Mutating a nanobody against a streptococcal antirestriction protein

Target, an antirestriction protein from Streptococcus: MEIIATIRDLRIGQDRTVVFPVTKAKVRRLFGLAEDEELHCEIVDSNLKLIKSQDDIGLISTFAELVGAVDEDLVIAVHEVTGYTIRDFVGYGFDFDECSLLPEVTTKRDLGEYWVDAIG

Starting nanobody, numbered sequentially along the chain: EVQLQASGGGLVQAGGSLRLSCAASGRTSNLKVMAWFRQAPGKEREFVTAISLKFGFPSYTDSVKGRFTISRDNAKNTVYLEMNSLKPEDTAVYYCATNEPPRGRGIESVGAYDYWGQGTQVTVSS

Modelled complex:
Amino acid sequence: MEIIATIRDLRIGQDRTVVFPVTKAKVRRLFGLAEDEELHCEIVDSNLKLIKSQDDIGLISTFAELVGAVDEDLVIAVHEVTGYTIRDFVGYGFDFDECSLLPEVTTKRDLGEYWVDAIG
Amino acid sequence: EVQLQASGGGLVQAGGSLRLSCAASGRTSNLKVMAWFRQAPGKEREFVTAISLKFGFPSYTDSVKGRFTISRDNAKNTVYLEMNSLKPEDTAVYYCATNEPPRGRGIESVGAYDYWGQGTQVTVSS
Repeated sequence: MEIIATIRDLRIGQDRTVVFPVTKAKVRRLFGLAEDEELHCEIVDSNLKLIKSQDDIGLISTFAELVGAVDEDLVIAVHEVTGYTIRDFVGYGFDFDECSLLPEVTTKRDLGEYWVDAIG
Repeated sequence: EVQLQASGGGLVQAGGSLRLSCAASGRTSNLKVMAWFRQAPGKEREFVTAISLKFGFPSYTDSVKGRFTISRDNAKNTVYLEMNSLKPEDTAVYYCATNEPPRGRGIESVGAYDYWGQGTQVTVSS
């Protein structure tokens, strides 16, 4: 899936919508900041509710790399079953290839052999 | 089977620094995350920091953010915790931990981890 979010610079109140992954250096350039200037920003909107306003840009970029070839519905379903945050997904380097959606089954297995259920 | 060896603890004055090491041996190829937890006397073991072994991306509990730095050396199967600006409330036994495939528990949960080191004492005097 593609991760798109709007970043707000908290000092000047400007918004920029970007596709992740993005480096902090690129974000500084988008806001006209110096190369080594500390970012004071938050996420004000995104295409994924799992992304929180205080999530670090580096974290979101690493998550975007993790889910780049993964269907959005699978990411959401795994989140709903596990309660994993993007910090958990990144921390584990979660392997979505071991999961599948089973629209007519509401059971799950041990996460070593994942089954993610959808109520359909 | 995985064994973890934590080391580098000691006694320091407030404002001082320490560097902890955690070396993993045995069947290390399927490990996903390395973490540090700490336990003060009379308290439960609490999350301090973790590092993704795939991405090298660190996570920190709020009370140590900006003061502690976790890093890894994949060639040595070792993670390090650089602890700066130490405070008396950082006094605890520090445990390193790791796991294999995820178990439906978040990386900040004690229950997420299958393998634990023996712990190393960190004491910060005022």

All structures and binding effects here are predicted by computer, not measured in a laboratory.

What happens when the starting nanobody receives Val33Thr in CDR1 and Pro101Arg in CDR3?

Prediction: Binding improves. Val33 rested against the target's Tyr92, whereas the similarly sized threonine has a hydroxyl and hydrogen-bonds to the backbone of target Gly91. Position 101 only grazes the target either way, so the new bond is the likelier explanation, though untested alone. This mutant becomes the baseline.

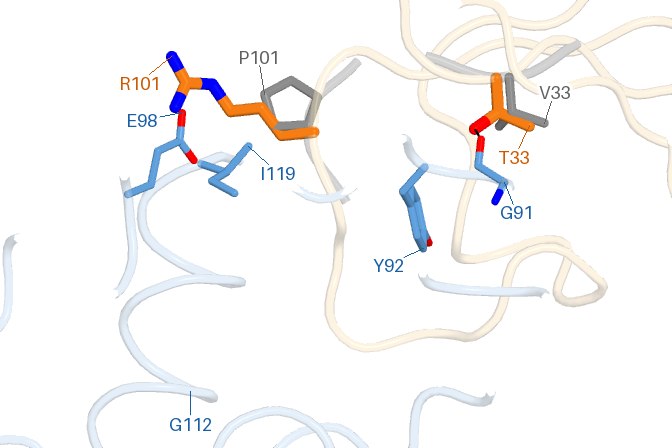
Val33Thr and Pro101Arg near target Gly91 and Tyr92, with old side chains gray, new ones orange and target residues blue. Dashes in these pictures mark polar contacts in a single prediction; a bond that most other predictions lack is treated as absent in the text.

How does the baseline respond to Phe55Pro in CDR2 and Pro102Arg in CDR3?

Prediction: Binding is severely impaired, and no reliable pose emerges. Phe55 lay against target Thr62, Leu66 and Gly93, and Pro102 against target Tyr84, Tyr92 and Phe94. Moving proline's backbone constraints or placing a charge among aromatic rings might be responsible. Neither mutation is kept.

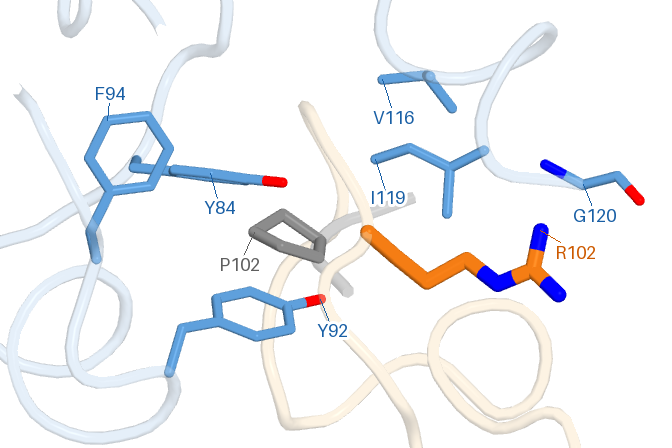
Pro102Arg laid onto the baseline's pose, near target Tyr84, Tyr92 and Phe94.

What do Ser59Gln in CDR2 and Gly104Phe in CDR3 do?

Prediction: The mutant binds more tightly. Ser59 scarcely reached target Arg87, but the longer glutamine hydrogen-bonds to its side chain and backbone. Position 104 trades a backbone bond to target Tyr84 for a ring packed against target Val81, Thr82 and Gly112. Both gains may help, and this is the new baseline.

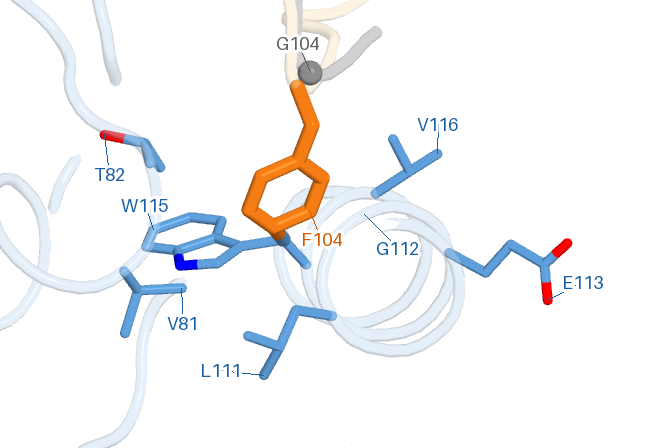
Gly104Phe beside target Val81, Thr82, Gly112 and Trp115.

What follows from Lys32Asn and Thr33Val, both in CDR1?

Prediction: Binding becomes much weaker. Asn32 bonds to the backbone of target Tyr92, which lysine only brushed, but valine cannot keep threonine's bond to target Gly91. In CDR2, Ser52 and Lys54 also lose their hold on target Val90, Gly91 and Gly93, suggesting a disturbance beyond CDR1. The baseline stands.

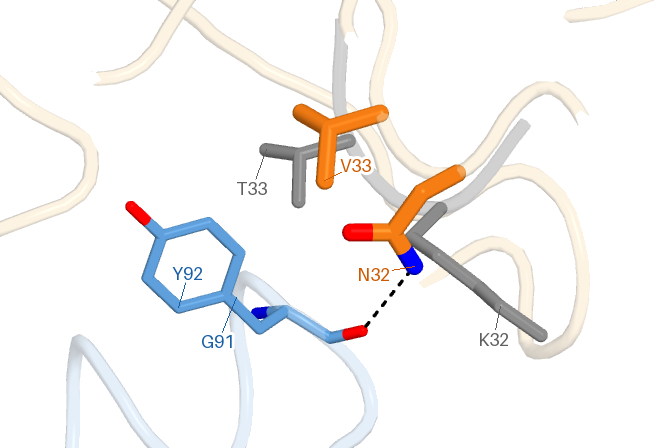
Lys32Asn and Thr33Val beside target Gly91 and Tyr92.

And if Thr33Val is paired with Phe55Leu?

Prediction: Binding is essentially unchanged. Val33 again swaps the bond to target Gly91 for packing on Tyr92. The smaller Leu55 leaves target Thr62 and Leu66, touching Val90 and Gly93. New bonds from the binder's Ser52 and Lys54 to the target backbone may offset the losses. Valine at 33 is thus tolerable in this pairing, but neither mutation is adopted.

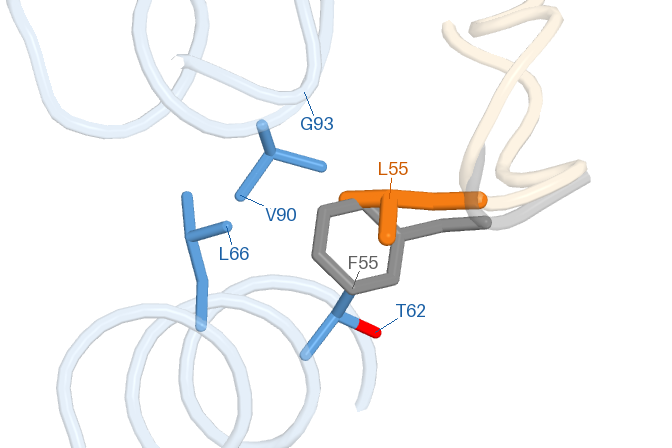
Phe55Leu among target Thr62, Leu66, Val90 and Gly93.

How does Phe55Leu fare alongside Asn99Val in CDR3?

Prediction: This pair improves binding. Leu55 makes the same shift toward target Val90, while nonpolar Val99 packs against target Tyr92, which asparagine hardly touched. The binder's Lys32 and Gly106 also engage Tyr92, and Phe104 gains a backbone bond to target Tyr84, although Arg103 loses its bonds to both. A closer fit around Tyr92 plausibly helps. Both mutations enter the baseline.

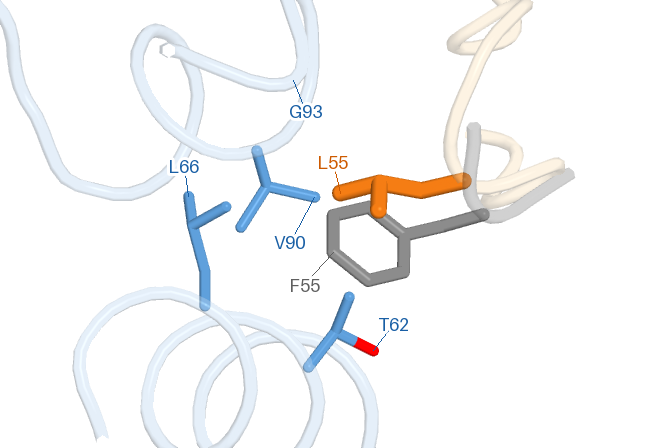
Phe55Leu near target Val90 and Gly93, with Thr62 and Leu66 also drawn.

What is the effect of Lys54Thr in CDR2 with Ile107Tyr in CDR3?

Prediction: Binding weakens sharply. The short threonine loses most of lysine's contact with target Gly93. Tyr107 keeps isoleucine's backbone bonds to target Asp88 and Tyr92, but its packing moves from Gly91 toward Arg87 and Asp88. The binder's Lys32 also slips off Tyr92. Close packing along this stretch of the target may matter more than added bulk. The mutant is dropped.

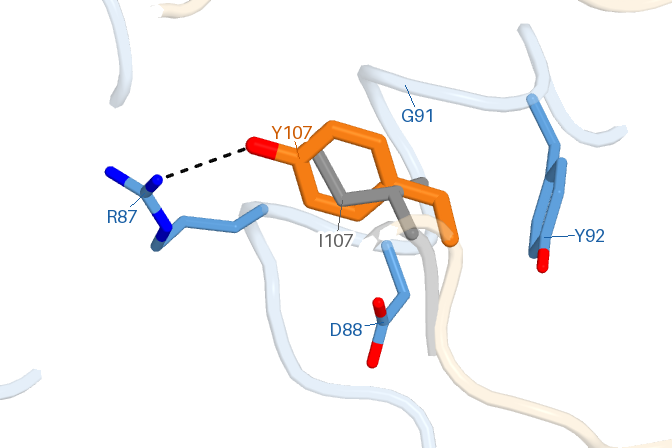
Ile107Tyr beside target Arg87, Asp88, Gly91 and Tyr92.

Where do Lys32Asn and Leu55Met lead?

Prediction: They greatly impair binding. Asn32 adds a bond to the backbone of target Tyr92, and Met55 trades target Val90 for Thr62 and Leu66. However, the binder's Val99 loses its packing on Tyr92, and Gly106 and Ile107 their backbone bonds to it. These CDR3 losses probably outweigh the gains, and the baseline stays.

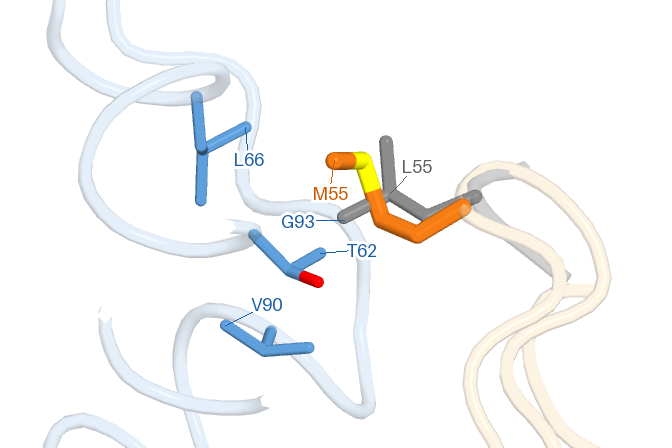
Leu55Met among target Thr62, Leu66, Val90 and Gly93.

What about Lys32Phe together with Ala112Phe in CDR3?

Prediction: The mutant binds far more weakly. Both rings pack on target Tyr92, which lysine already contacted and alanine only skimmed. Meanwhile the binder's Val99 and Arg105 lose Tyr92, and Phe104 loses its bond to target Tyr84. The rings may crowd out existing partners. Neither is retained.

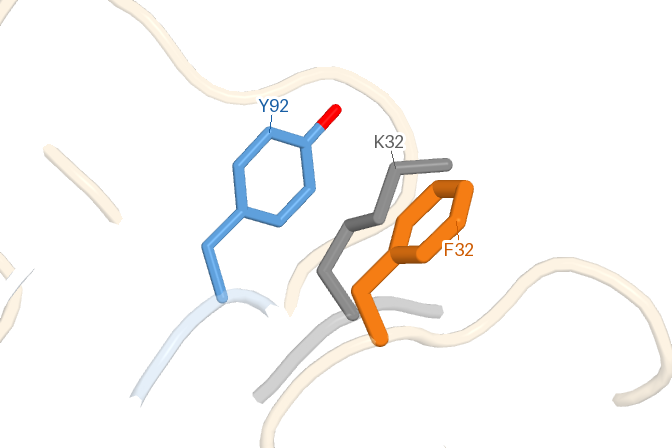
Lys32Phe next to target Tyr92.

How do the CDR3 mutations Arg101Lys and Pro102Leu compare with the baseline?

Prediction: Binding stays about the same. Position 101 remains marginal, and Leu102 extends proline's packing on target Tyr92 to Phe94. That nonpolar gain may balance the lost backbone bonds from the binder's Gly106 and Ile107 to Tyr92. The baseline is unchanged.

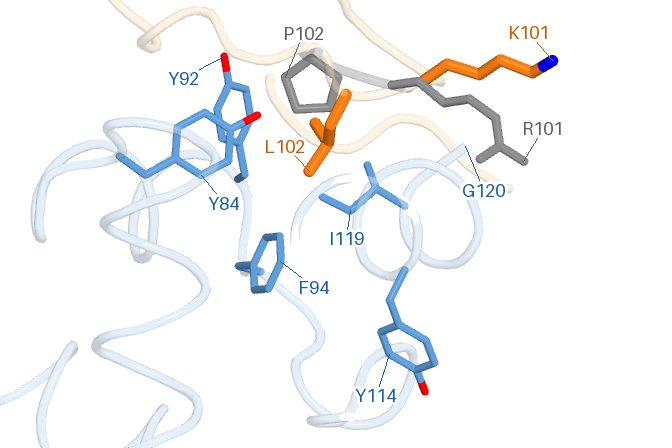
Arg101Lys and Pro102Leu near target Tyr92, Phe94 and Gly120.

What results from Arg103Ile and Glu108Lys in CDR3?

Prediction: Binding suffers greatly, with no dependable pose to inspect. Arg103 had only slight contact with target Tyr84, but Glu108 formed a salt bridge with target Arg87. Lysine would turn that attraction into repulsion, a plausible cause that this pair cannot isolate. Both mutations are discarded.

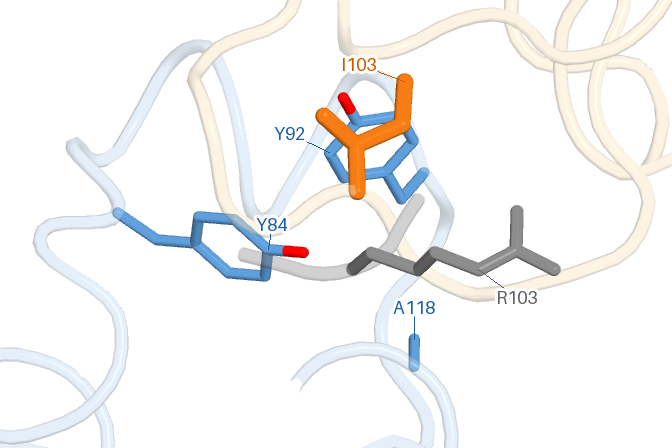
Arg103Ile laid onto the baseline's pose, near target Tyr84 and Tyr92.

What if Lys32Phe accompanies Gly106Asp in CDR3?

Prediction: Much weaker binding results. Phe32 now only brushes target Gly91 and Tyr92. Asp106 gives up glycine's backbone bond to Tyr92 and brings a negative charge close to target Asp88, probably at a cost. The binder's Ile107 loses its Tyr92 bond too. The baseline remains.

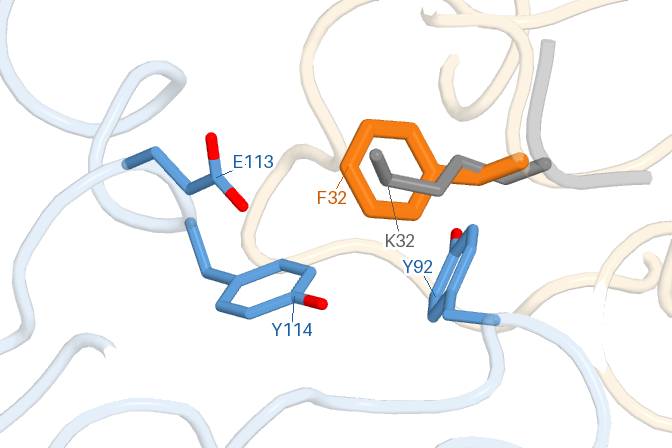
Lys32Phe near target Tyr92, Glu113 and Tyr114.

How does the nanobody take Leu55Phe with Phe104Val?

Prediction: It binds more weakly. Phe55 returns to target Thr62 and Leu66 and leaves Val90. Val104 still touches target Trp115, but loses the packing on Val81 and Thr82 and the backbone bond to Tyr84. Valine seems too small to span this patch, though position 55 may share the blame. Leu55 and Phe104 stay.

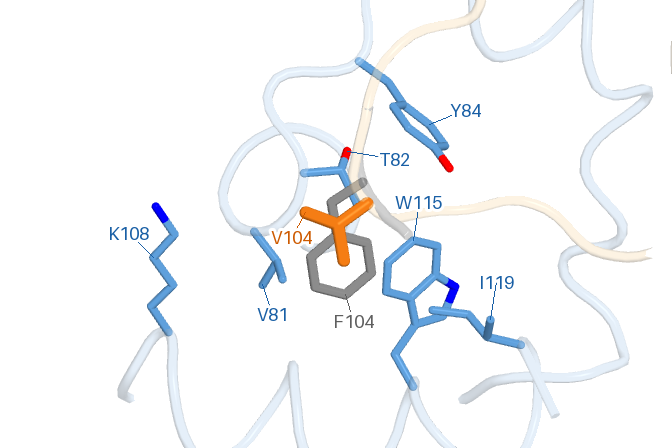
Phe104Val near target Val81, Thr82, Tyr84 and Trp115.

What comes of Arg105Val and Gly106Phe in CDR3?

Prediction: The pair strongly impairs binding. Val105 preserves arginine's backbone bond to target Tyr92. Phe106 loses glycine's bond and makes only glancing contact with target Gly83, Tyr84, Asp88 and Tyr92. The loop may need glycine's small size or flexibility here. The mutant is set aside.

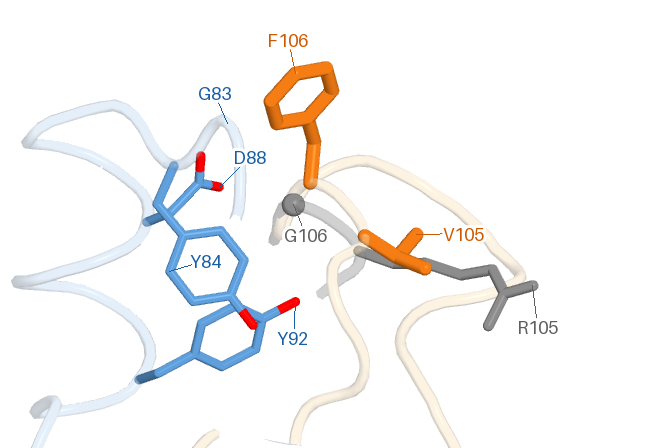
Arg105Val and Gly106Phe near target Gly83, Tyr84, Asp88 and Tyr92.

What do Lys32Tyr and Gly106Pro bring?

Prediction: Binding is impaired. Tyr32 touches target Tyr92 only lightly, where lysine packed against it. Pro106, which has no backbone NH and restricts the loop's shape, loses glycine's bond to Tyr92, and the neighboring Ile107 loses its own. Neither mutation is carried forward.

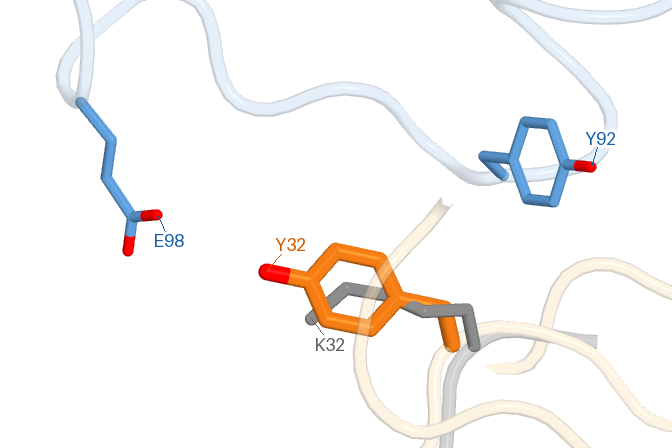
Lys32Tyr near target Tyr92 and Glu98.

The best design overall carries Val33Thr, Phe55Leu, Ser59Gln, Asn99Val, Pro101Arg and Gly104Phe. It has a confidently modelled interface and is predicted to bind far more tightly than the starting nanobody.

Final sequence: EVQLQASGGGLVQAGGSLRLSCAASGRTSNLKTMAWFRQAPGKEREFVTAISLKLGFPQYTDSVKGRFTISRDNAKNTVYLEMNSLKPEDTAVYYCATVERPRFRGIESVGAYDYWGQGTQVTVSS

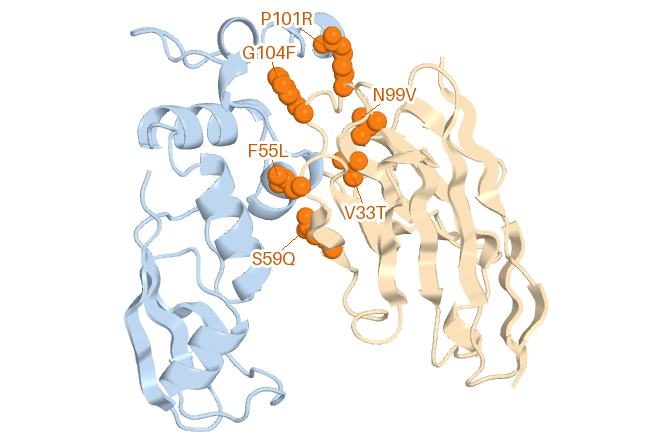
The final complex, with the target pale blue, the binder pale orange and side chains that differ from the start as orange spheres.

The predictions favor a binder that surrounds target Tyr92, packing against it with Lys32, Ile107 and compact nonpolar residues at 99 and 102, while the backbone of positions 105 to 107 hydrogen-bonds to it. They also favor a small hydroxyl side chain at 33 for target Gly91, Lys54 and hydrophobic residues at 55 and 57 along the surface from target Gly58 to Gly93, and a large aromatic at 104 for target Val81, Thr82 and Trp115. Target Arg87 suits a long polar residue at 59 and an acid at 108.

Since mutations came in pairs, individual effects remain inferences. Still, the predictions argue against replacing Lys32 or Gly106, crowding Tyr92 with extra rings, shrinking Phe104, or placing like charges beside target Arg87 and Asp88.